The target is glyceraldehyde-3-phosphate dehydrogenase 1 from bacteria, and the sequence used may cover only part of the enzyme. The modelled site combined a helix near the C-terminus, the loops beside it and a strand near the N-terminus. The binder was a 119-residue nanobody.

Target sequence: MFSQRDPAAIPWRSAGVDVVIEATGLFTEKAKAMAHITHGGAKRVIISAPAKDDDITIVMGVNDAQYDPVRHQVVSNGSCTTNGLAPAAQVLHQTFGIEHGLMNTTHAYTNSQALHDQPEKDLRGARAAAVSIVPYSSGAAKAIGKVIPELDGRMTGYSLRVPVPVVSIVDLTVNLQREATAEDINAAFRAAAASGPLQGILGYSDQPLVSSDYRGDPRSSIIDGLSTLVIGGKMVKILAWYDNEWGFSNRLIDLALLMEKRGL

Starting nanobody: QVQLQESGGGLVQAGGSLRLSCAASGFTIRDYTMGWYRQAPGKEREFVAWIDNDDFTNYADSVKGRFTISRDNAKNTVYLQMNSLKPEDTAVYYCARFGIEGGRFYRYWGQGTQVTVSS

A model of the two together, with the target as the first chain:
């Protein structure tokens, strides 16, 4: 039983903004996603995946200041992994400078995997998600250049899918341009989490927590401060937790609201 | 049965303050992005502020620095602290919950509360 405020009964088009979320994975190119605008009556489209030829890729808290409603009709929110990576990479790059980076995400299994072995095009992807660690390609680290242009061509990585149903962790190794201690790095993350454009998006924890403790955490990226390693003053490893479903969904709503605010 | 009930509106002198509350029922605000809009007579409803469920906040330029959105998940309530009020802030203020349904972005409105700022 609904109240008189049933959203399906209210003419929602009148509230100013008609934004479509393209989540099928089939319309990740601008030309295909534009059908929502040209034929479907939407004013703007968010592609909730990495996209080809999108007008801009936005990670909230990182490059959202660059959204321009005149120029950007089809916007990608990137991947959950890029949203987990980019806040951490931005803090490291802005504070210490990143020369190069290698990312692994230890990633919960997804809908692209079966819980039991079954036929698929990718022979490794055909293996049962509930019992295997499966290497998977990931463009998330290479995509960093779309949101932090100074890092274009400086990062790559992959995914290790593990028998965990939810919550993933970015494992980022970088060479820094300037020397830093583990304490210097953790202090930079605490500061960025406490105030500024990443407040509410980036988190920091120095508690001995594990993946199940982050279930339902809405933040895009939560630094595991106990795990920060530095060798030789410039080679750094950090871990960043993210709920690969929950945090990413929050960023989609934030992006839709940003687009409304700036004048769809 | 989703319901949003705003309160705390009223008449206030310019330069004064008010705190609006939005009590939610039928869902847990912890799981949602929430916001405030306002509508002055003869004008379209306009964005004021939002807070997502990780406490990321954003404000319309006209209220930034004067208004603060917050939430209390234990009370299932969203607040709008309005300071340094101006006659231009006179409007009906609406609480909103946001969602994506069928691939489209939707807003769910409360009943609204009147704020009147006298000169």
């Amino acid at each position: 039983m609904f109240s008189q405020r049933d959203p399906a009964a209210i003419p929602w088009r009148s509230a100013g903004v008609d934004v479509v979320i393209e989540a099928t994975g089939l319309f990740t190119e601008k030309a295909k996603a534009m059908a929502h605008i040209t034929h479907g009556g939407a004013k703007r489209v968010i592609i909730s995946a990495p996209a080809k030829d999108d007008d801009i890729t936005i990670v909230m808290g990182v490059n959202d200041a660059q959204y321009d409603p005149v120029r950007h009709q089809v916007v990608s929110n990137g991947s959950c992994t890029t949203n987990g990576l980019a806040p951490a990479a931005q803090v490291l790059h802005q504070t210490f400078g990143i020369e190069h980076g290698l990312m692994n995400t230890t990633h919960a299994y997804t809908n692209s995997q079966a819980l039991h072995d079954q036929p698929e095009k990718d022979l490794r992807g055909a293996r049962a998600a509930a019992v295997s660690i499966v290497p998977y390609s990931s463009g998330a680290a290479k995509a960093i250049g779309k949101v932090i242009p100074e890092l274009d061509g400086r990062m790559t990585g992959y995914s290790l899918r593990v028998p965990v149903p939810v919550v993933s962790i970015v494992d980022l190794t970088v060479n820094l341009q300037r020397e830093a201690t583990a304490e210097d790095i953790n202090a930079a993350f605490r500061a960025a989490a406490a105030s500024g454009p990443l407040q509410g998006i980036l988190g920091y924890s120095d508690q001995p927590l594990v993946s199940s403790d982050y279930r339902g955490d809405p933040r895009s990226s939560i630094i595991d401060g106990l795990s920060t390693l530095v060798i030789g003053g410039k080679m750094v490893k950090i871990l960043a937790w993210y709920d690969n479903e929950w945090g990413f969904s929050n960023r989609l709503i934030d992006l839709a609201l940003l687009m409304e605010k700036r004048g769809l | 049965q989703v319901q949003l009930q705003e309160s705390g509106g009223g008449l206030v002198q310019a330069g004064g303050s008010l705190r609006l509350s939005c009590a939610a029922s039928g869902f847990t605000i912890r799981d949602y992005t929430m916001g405030w809009y306002r509508q002055a007579p003869g004008k379209e409803r306009e964005f004021v502020a939002w807070i997502d469920n990780d406490d990321f906040t954003n404000y319309a330029d006209s209220v930034k620095g004067r208004f603060t959105i917050s939430r209390d998940n234990a009370k299932n309530t969203v607040y709008l602290q309005m300071n340094s009020l101006k006659p231009e802030d006179t409007a009906v203020y609406y609480c909103a919950r946001f969602g994506i349904e069928g691939g489209r972005f939707y807003r769910y409105w409360g009943q609204g509360t009147q704020v009147t700022v006298s000169s």

At the start, the nanobody's CDR2 lay against the target helix around Asp254 and the loops bearing Gly200 and Pro218. Framework residues met target Glu260 and Lys261, while CDR3 reached from the helix to the strand at Val19 and Ile21.

All structures and binding effects described here were predicted by a model, and none was measured. Each variant was built on and compared with the baseline, the best design up to that point.

## Variant 1: F98Y

F98Y, in CDR3, underperformed the starting design in silico and was dropped. Binder Phe98 had rested on target Leu257, whereas the tyrosine version could not be placed reliably. A hydroxyl may be costly against this nonpolar surface, though no dependable structure confirmed that.

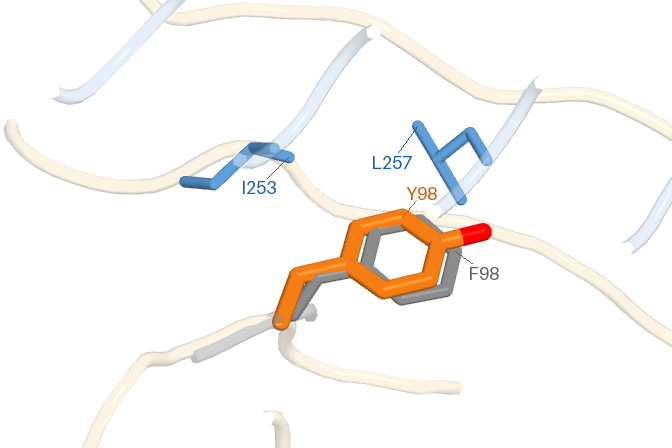
F98Y beside target Ile253 and Leu257, with the old side chain in gray, the new one in orange and target residues in blue. Throughout, dashed lines are the polar contacts of just the one model drawn; the description keeps to bonds found in a majority of the models.

## Variant 2: I100V

The CDR3 change I100V was predicted to be harmful, so isoleucine stayed. Binder Ile100 had touched both target Ile21 on the strand and Ile253 on the helix. With valine, the binding geometry became uncertain. Being one carbon smaller, it may have bridged the two less well.

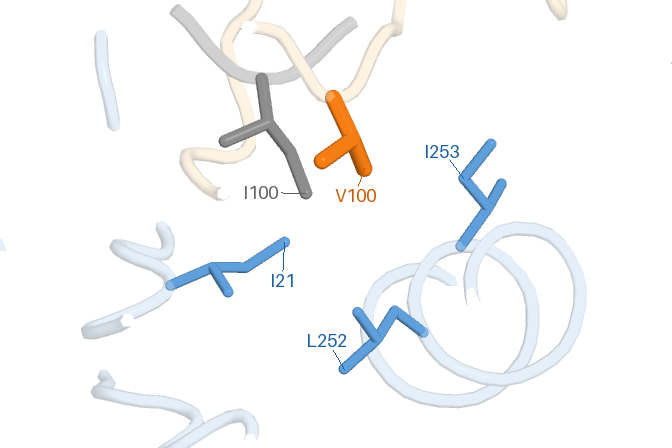
I100V with target Ile21, Leu252 and Ile253.

## Variant 3: D54A

D54A, in CDR2, was predicted to stabilize the complex greatly and became the baseline. Binder Asp54 had lain against target Gly200, Pro218 and Arg219 and formed a salt bridge with Arg251. Alanine kept the loop contacts without the bridge, and binder Phe105 lost touch with target Ile253. Plausibly, partly burying a carboxylate had cost more than the ion pair repaid.

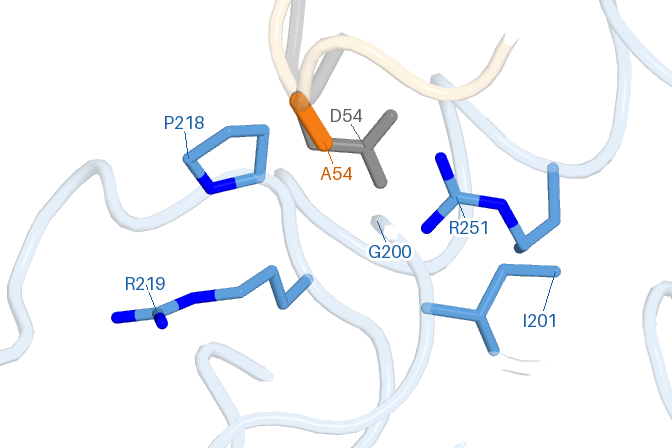
D54A among target Gly200, Ile201, Pro218, Arg219 and Arg251.

## Variant 4: D31N/F56V/R104V

D31N/F56V/R104V performed about like the baseline in silico and was not kept. In CDR1, Asn31 only grazed target Trp246, on which aspartate had rested. In CDR2, Val56 met target Gln199 in place of phenylalanine's Met60, Ile201 and Asp254. In CDR3, Val104 retained target Val17 and added Trp12. The binder shifted, separating its Thr33 from target Ile253 and its Trp50 from Asp254. Gains and losses may have cancelled.

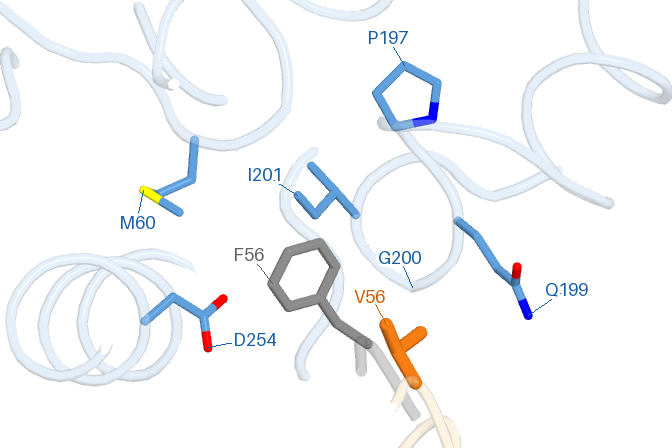
F56V with target Met60, Gln199, Ile201, Asp254 and their neighbours.

## Variant 5: N53V

N53V, in CDR2, was predicted to be helpful and joined D54A in the baseline. Binder Asn53 had touched target Pro218 and hydrogen-bonded to Asn250. Valine gave up that bond but packed against both residues and Trp246, suggesting that the proline and indole rings suit a nonpolar neighbour. Elsewhere, binder Arg104 left target Val17 and replaced binder Arg107 in a salt bridge with target Asp18.

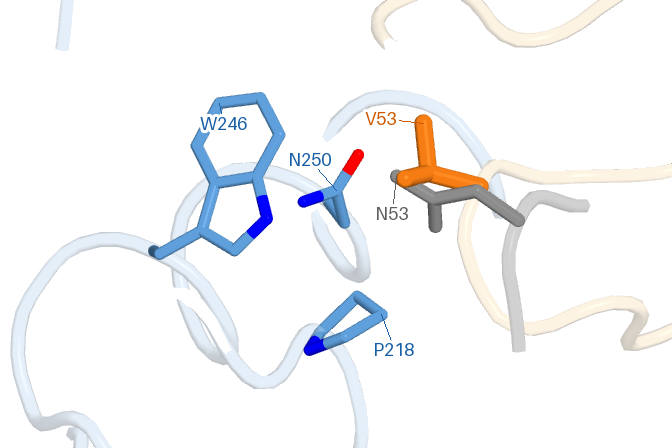
N53V beside target Pro218, Trp246 and Asn250.

## Variant 6: D52N/F56V/Y106R

D52N/F56V/Y106R was predicted to be harmless but no improvement, leaving the baseline unchanged. In CDR2, Asp52 had paired with target Arg251 while sitting near the like-charged Asp254; asparagine hydrogen-bonded to Asp254 instead. Val56 merely brushed target Gln199 and Gly200, and CDR3 position 106 had no consistent partner before or after. As the binder moved, its Trp50 lost target Asp254 and Leu258, perhaps offset by its Ile100 gaining Leu252 and its Phe105 regaining Ile253.

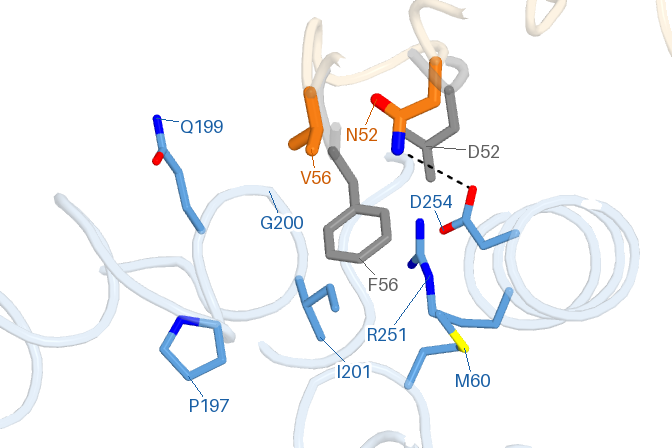
F56V and D52N with target residues including Gln199, Gly200, Arg251 and Asp254.

## Variant 7: D52N

Alone, D52N was predicted to destabilize the complex and was set aside. Binder Asn52 again traded the salt bridge with target Arg251 for a hydrogen bond to Asp254. Binder Trp50 lost Asp254 and Leu258, although binder Asn58 gained packing against target Lys261. In this background, relieving the charge repulsion apparently did not cover the losses.

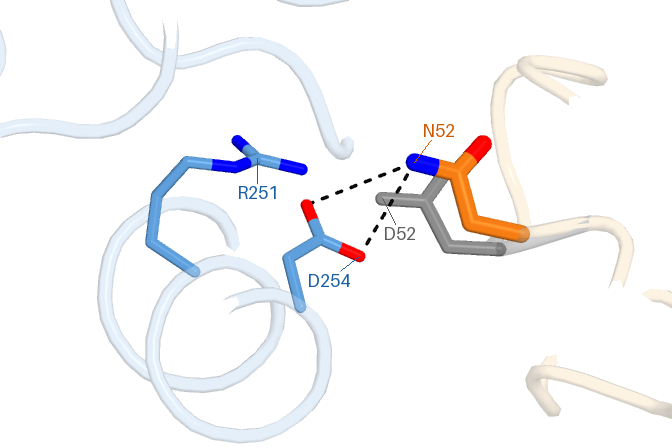
D52N with target Arg251 and Asp254.

## Variant 8: F56V

F56V by itself was roughly neutral in silico and was not adopted. Binder Phe56 had spanned target Met60, Gly200, Ile201 and Asp254, while valine touched only Gln199. Binder Trp50 again lost Asp254 and Leu258, as CDR3 gained Leu252 and Ile253 on the same helix. The aromatic ring seemed dispensable, possibly because packing was redistributed.

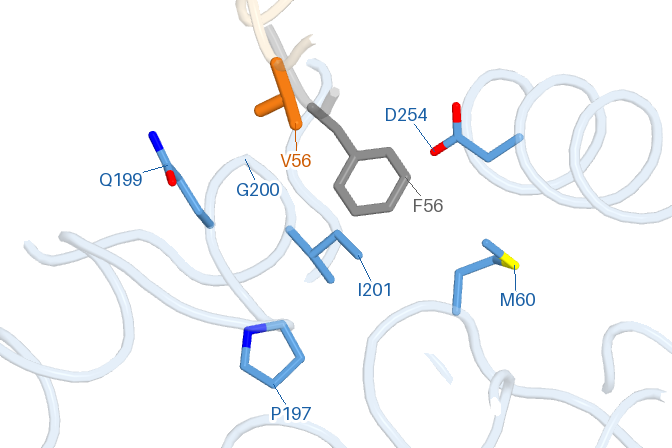
F56V near target Met60, Pro197, Gln199, Gly200, Ile201 and Asp254.

## Variant 9: R107N

With R107N in CDR3, the design underperformed severely in silico, and arginine was retained. Binder Arg107 had packed against target Glu260 and formed a salt bridge with it. The variant yielded no trustworthy arrangement of the complex. Asparagine is short and uncharged, so loss of that ion pair is a likely cause.

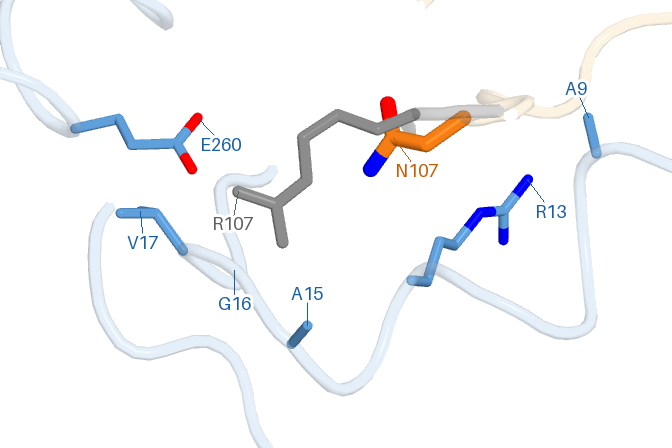
R107N laid onto the earlier design's pose, with target residues including Arg13, Val17 and Glu260.

## Variant 10: D52N/F56V/N58T

D52N/F56V/N58T, all in CDR2, outperformed the baseline in silico and was carried forward whole. Asn52 lost the bridge to target Arg251 and only grazed Asp254, Val56 exchanged phenylalanine's contacts for Gln199, and Thr58 packed against Lys261, to which asparagine had hydrogen-bonded. The binder repositioned: its Asp31 gained target Trp246, its Ile100 gained Leu252, its Trp50 traded Asp254 for Glu260, and its Thr33 drew back from Ile253.

The contrast with variant 6 hints that Thr58 mattered. However, N58T was never tried alone, so the gain can be assigned only to the combination.

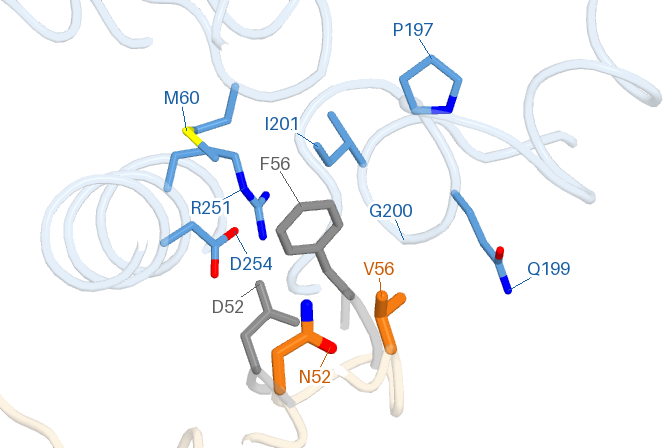
F56V and D52N amid target residues including Met60, Gln199, Arg251 and Asp254.

## Variant 11: V56Q

The model predicted V56Q to be harmful, and valine remained. Binder Gln56 kept valine's contact with target Gln199 and added a hydrogen bond to its backbone, so the contacts alone did not explain the result. Since phenylalanine and valine had performed alike, the cost of stripping water from a polar amide is one possibility.

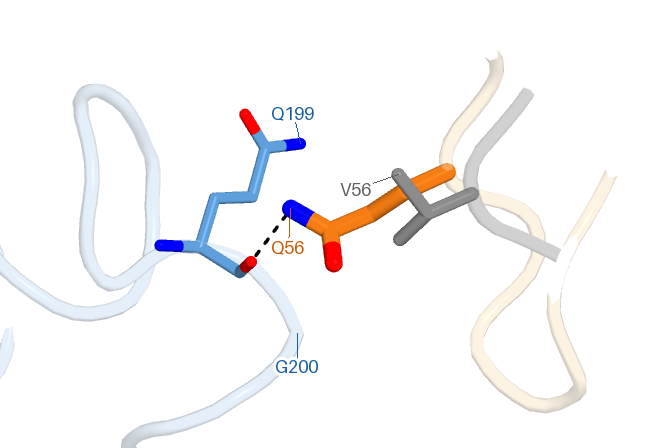
V56Q beside target Gln199 and Gly200.

## Variant 12: T33L/R104V/Y108V

T33L/R104V/Y108V was predicted to destabilize the complex greatly and was discarded. In CDR1, Leu33 pressed on target Ile253 and Leu257, which threonine had scarcely reached. In CDR3, Val104 added target Trp12 to the existing Val17 contact, and position 108 had no stable partner in either form. The binder shifted, breaking contacts from its Asp31, Trp50 and Ala54 to target Trp246, Glu260 and Gly200, respectively. The bulkier leucine might have displaced it, but no single change was isolated.

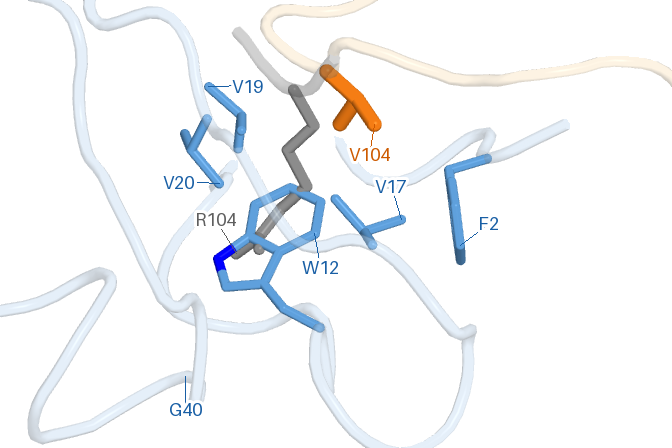
R104V with target Phe2, Trp12, Val17, Val19, Val20 and Gly40.

## Variant 13: R104Y

R104Y made little difference in silico, so the baseline stood. Binder Arg104 had touched target Val17, and tyrosine added Phe2 and Val20. The binder also moved, bringing its Tyr106 onto target Arg13. These extra contacts brought no evident benefit, suggesting a tolerant position.

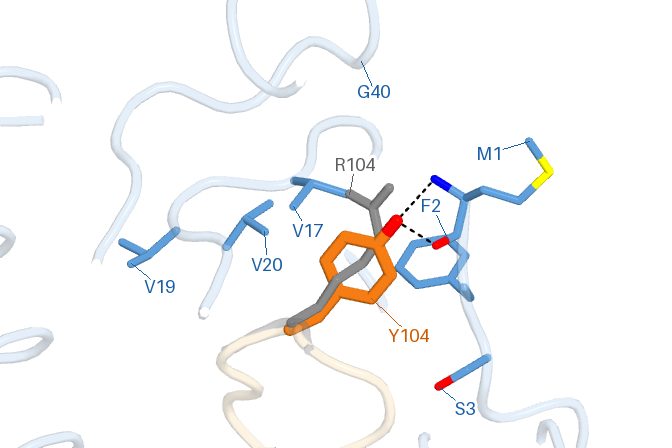
R104Y with target residues including Phe2, Val17 and Val20.

## Variant 14: A54H

A54H underperformed in silico and was not retained. Binder Ala54 had touched only target Gly200 in this baseline. Histidine also reached Pro218 and Arg219, but the binder shifted and its Asp31 lost target Trp246. With both aspartate and histidine trailing alanine, these loops appeared to prefer a small, nonpolar partner.

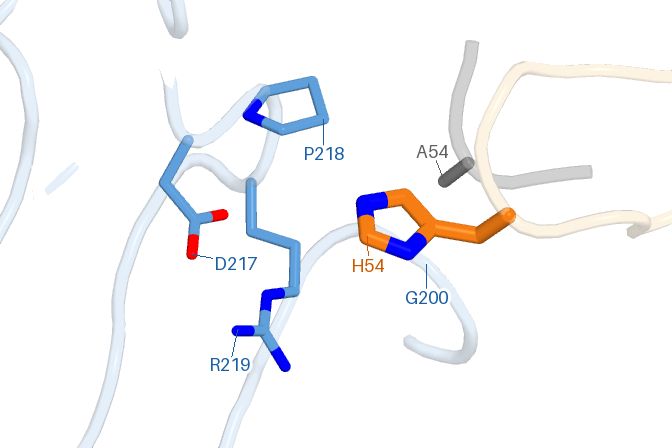
A54H beside target Gly200, Asp217, Pro218 and Arg219.

## Variant 15: G103A

G103A, in CDR3, was predicted to be harmful, and glycine stayed. The backbone hydrogen bond from binder position 103 to target Ile21 persisted, leaving no explanation in the contacts. Glycine may allow a loop conformation that alanine strains.

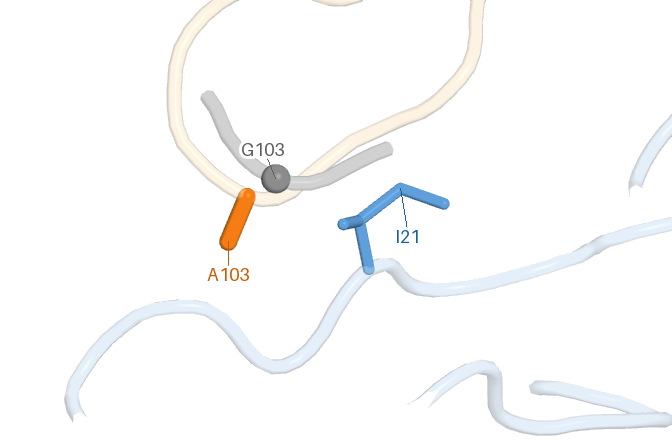
G103A next to target Ile21.

## The resulting design

The best design was variant 10, carrying D52N/N53V/A54 from three successive steps: in full, D52N/N53V/D54A/F56V/N58T. All its changes lay in CDR2. It far outperformed the start in silico, and its interface was predicted with confidence.

Final nanobody: QVQLQESGGGLVQAGGSLRLSCAASGFTIRDYTMGWYRQAPGKEREFVAWINVADVTTYADSVKGRFTISRDNAKNTVYLQMNSLKPEDTAVYYCARFGIEGGRFYRYWGQGTQVTVSS

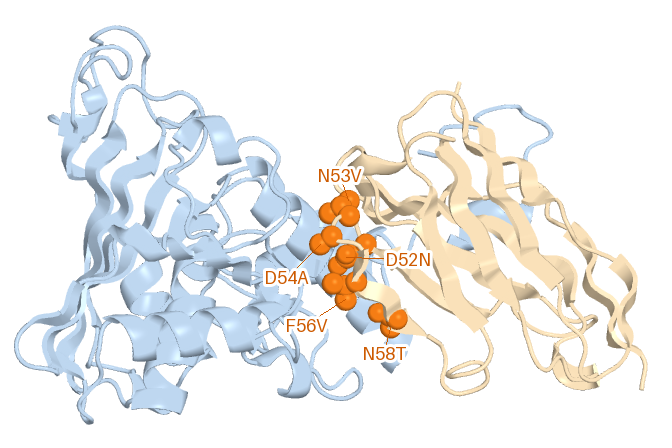
The whole final complex, with the target in pale blue, the binder in pale orange and side chains that differ from the start as orange spheres.

## What this target wants from a binder

In CDR3, the predictions favored nonpolar side chains against the target helix and strand: Phe98 on Leu257, and Ile100 on Ile21, Leu252 and Ile253. They also favored glycine at binder position 103 and the long, positive Arg107, which ended up paired with target Asp18 and Glu260. Binder Phe105 linked the strand and helix, and binder Tyr37, Phe47 and Trp50 together covered target Leu257, Glu260 and Lys261, but these aromatics were never varied.

In CDR2, the predictions favored compact, uncharged residues: Val53 against target Pro218, Ala54 against Gly200, and Asn52, Val56 and Thr58 as a set. They argued against aspartate or histidine at binder position 54, glutamine at 56, D52N alone, tyrosine at 98, valine at 100, alanine at 103, and especially R107N and the T33L/R104V/Y108V combination. An added contact or hydrogen bond was not, by itself, a reliable sign of better predicted binding.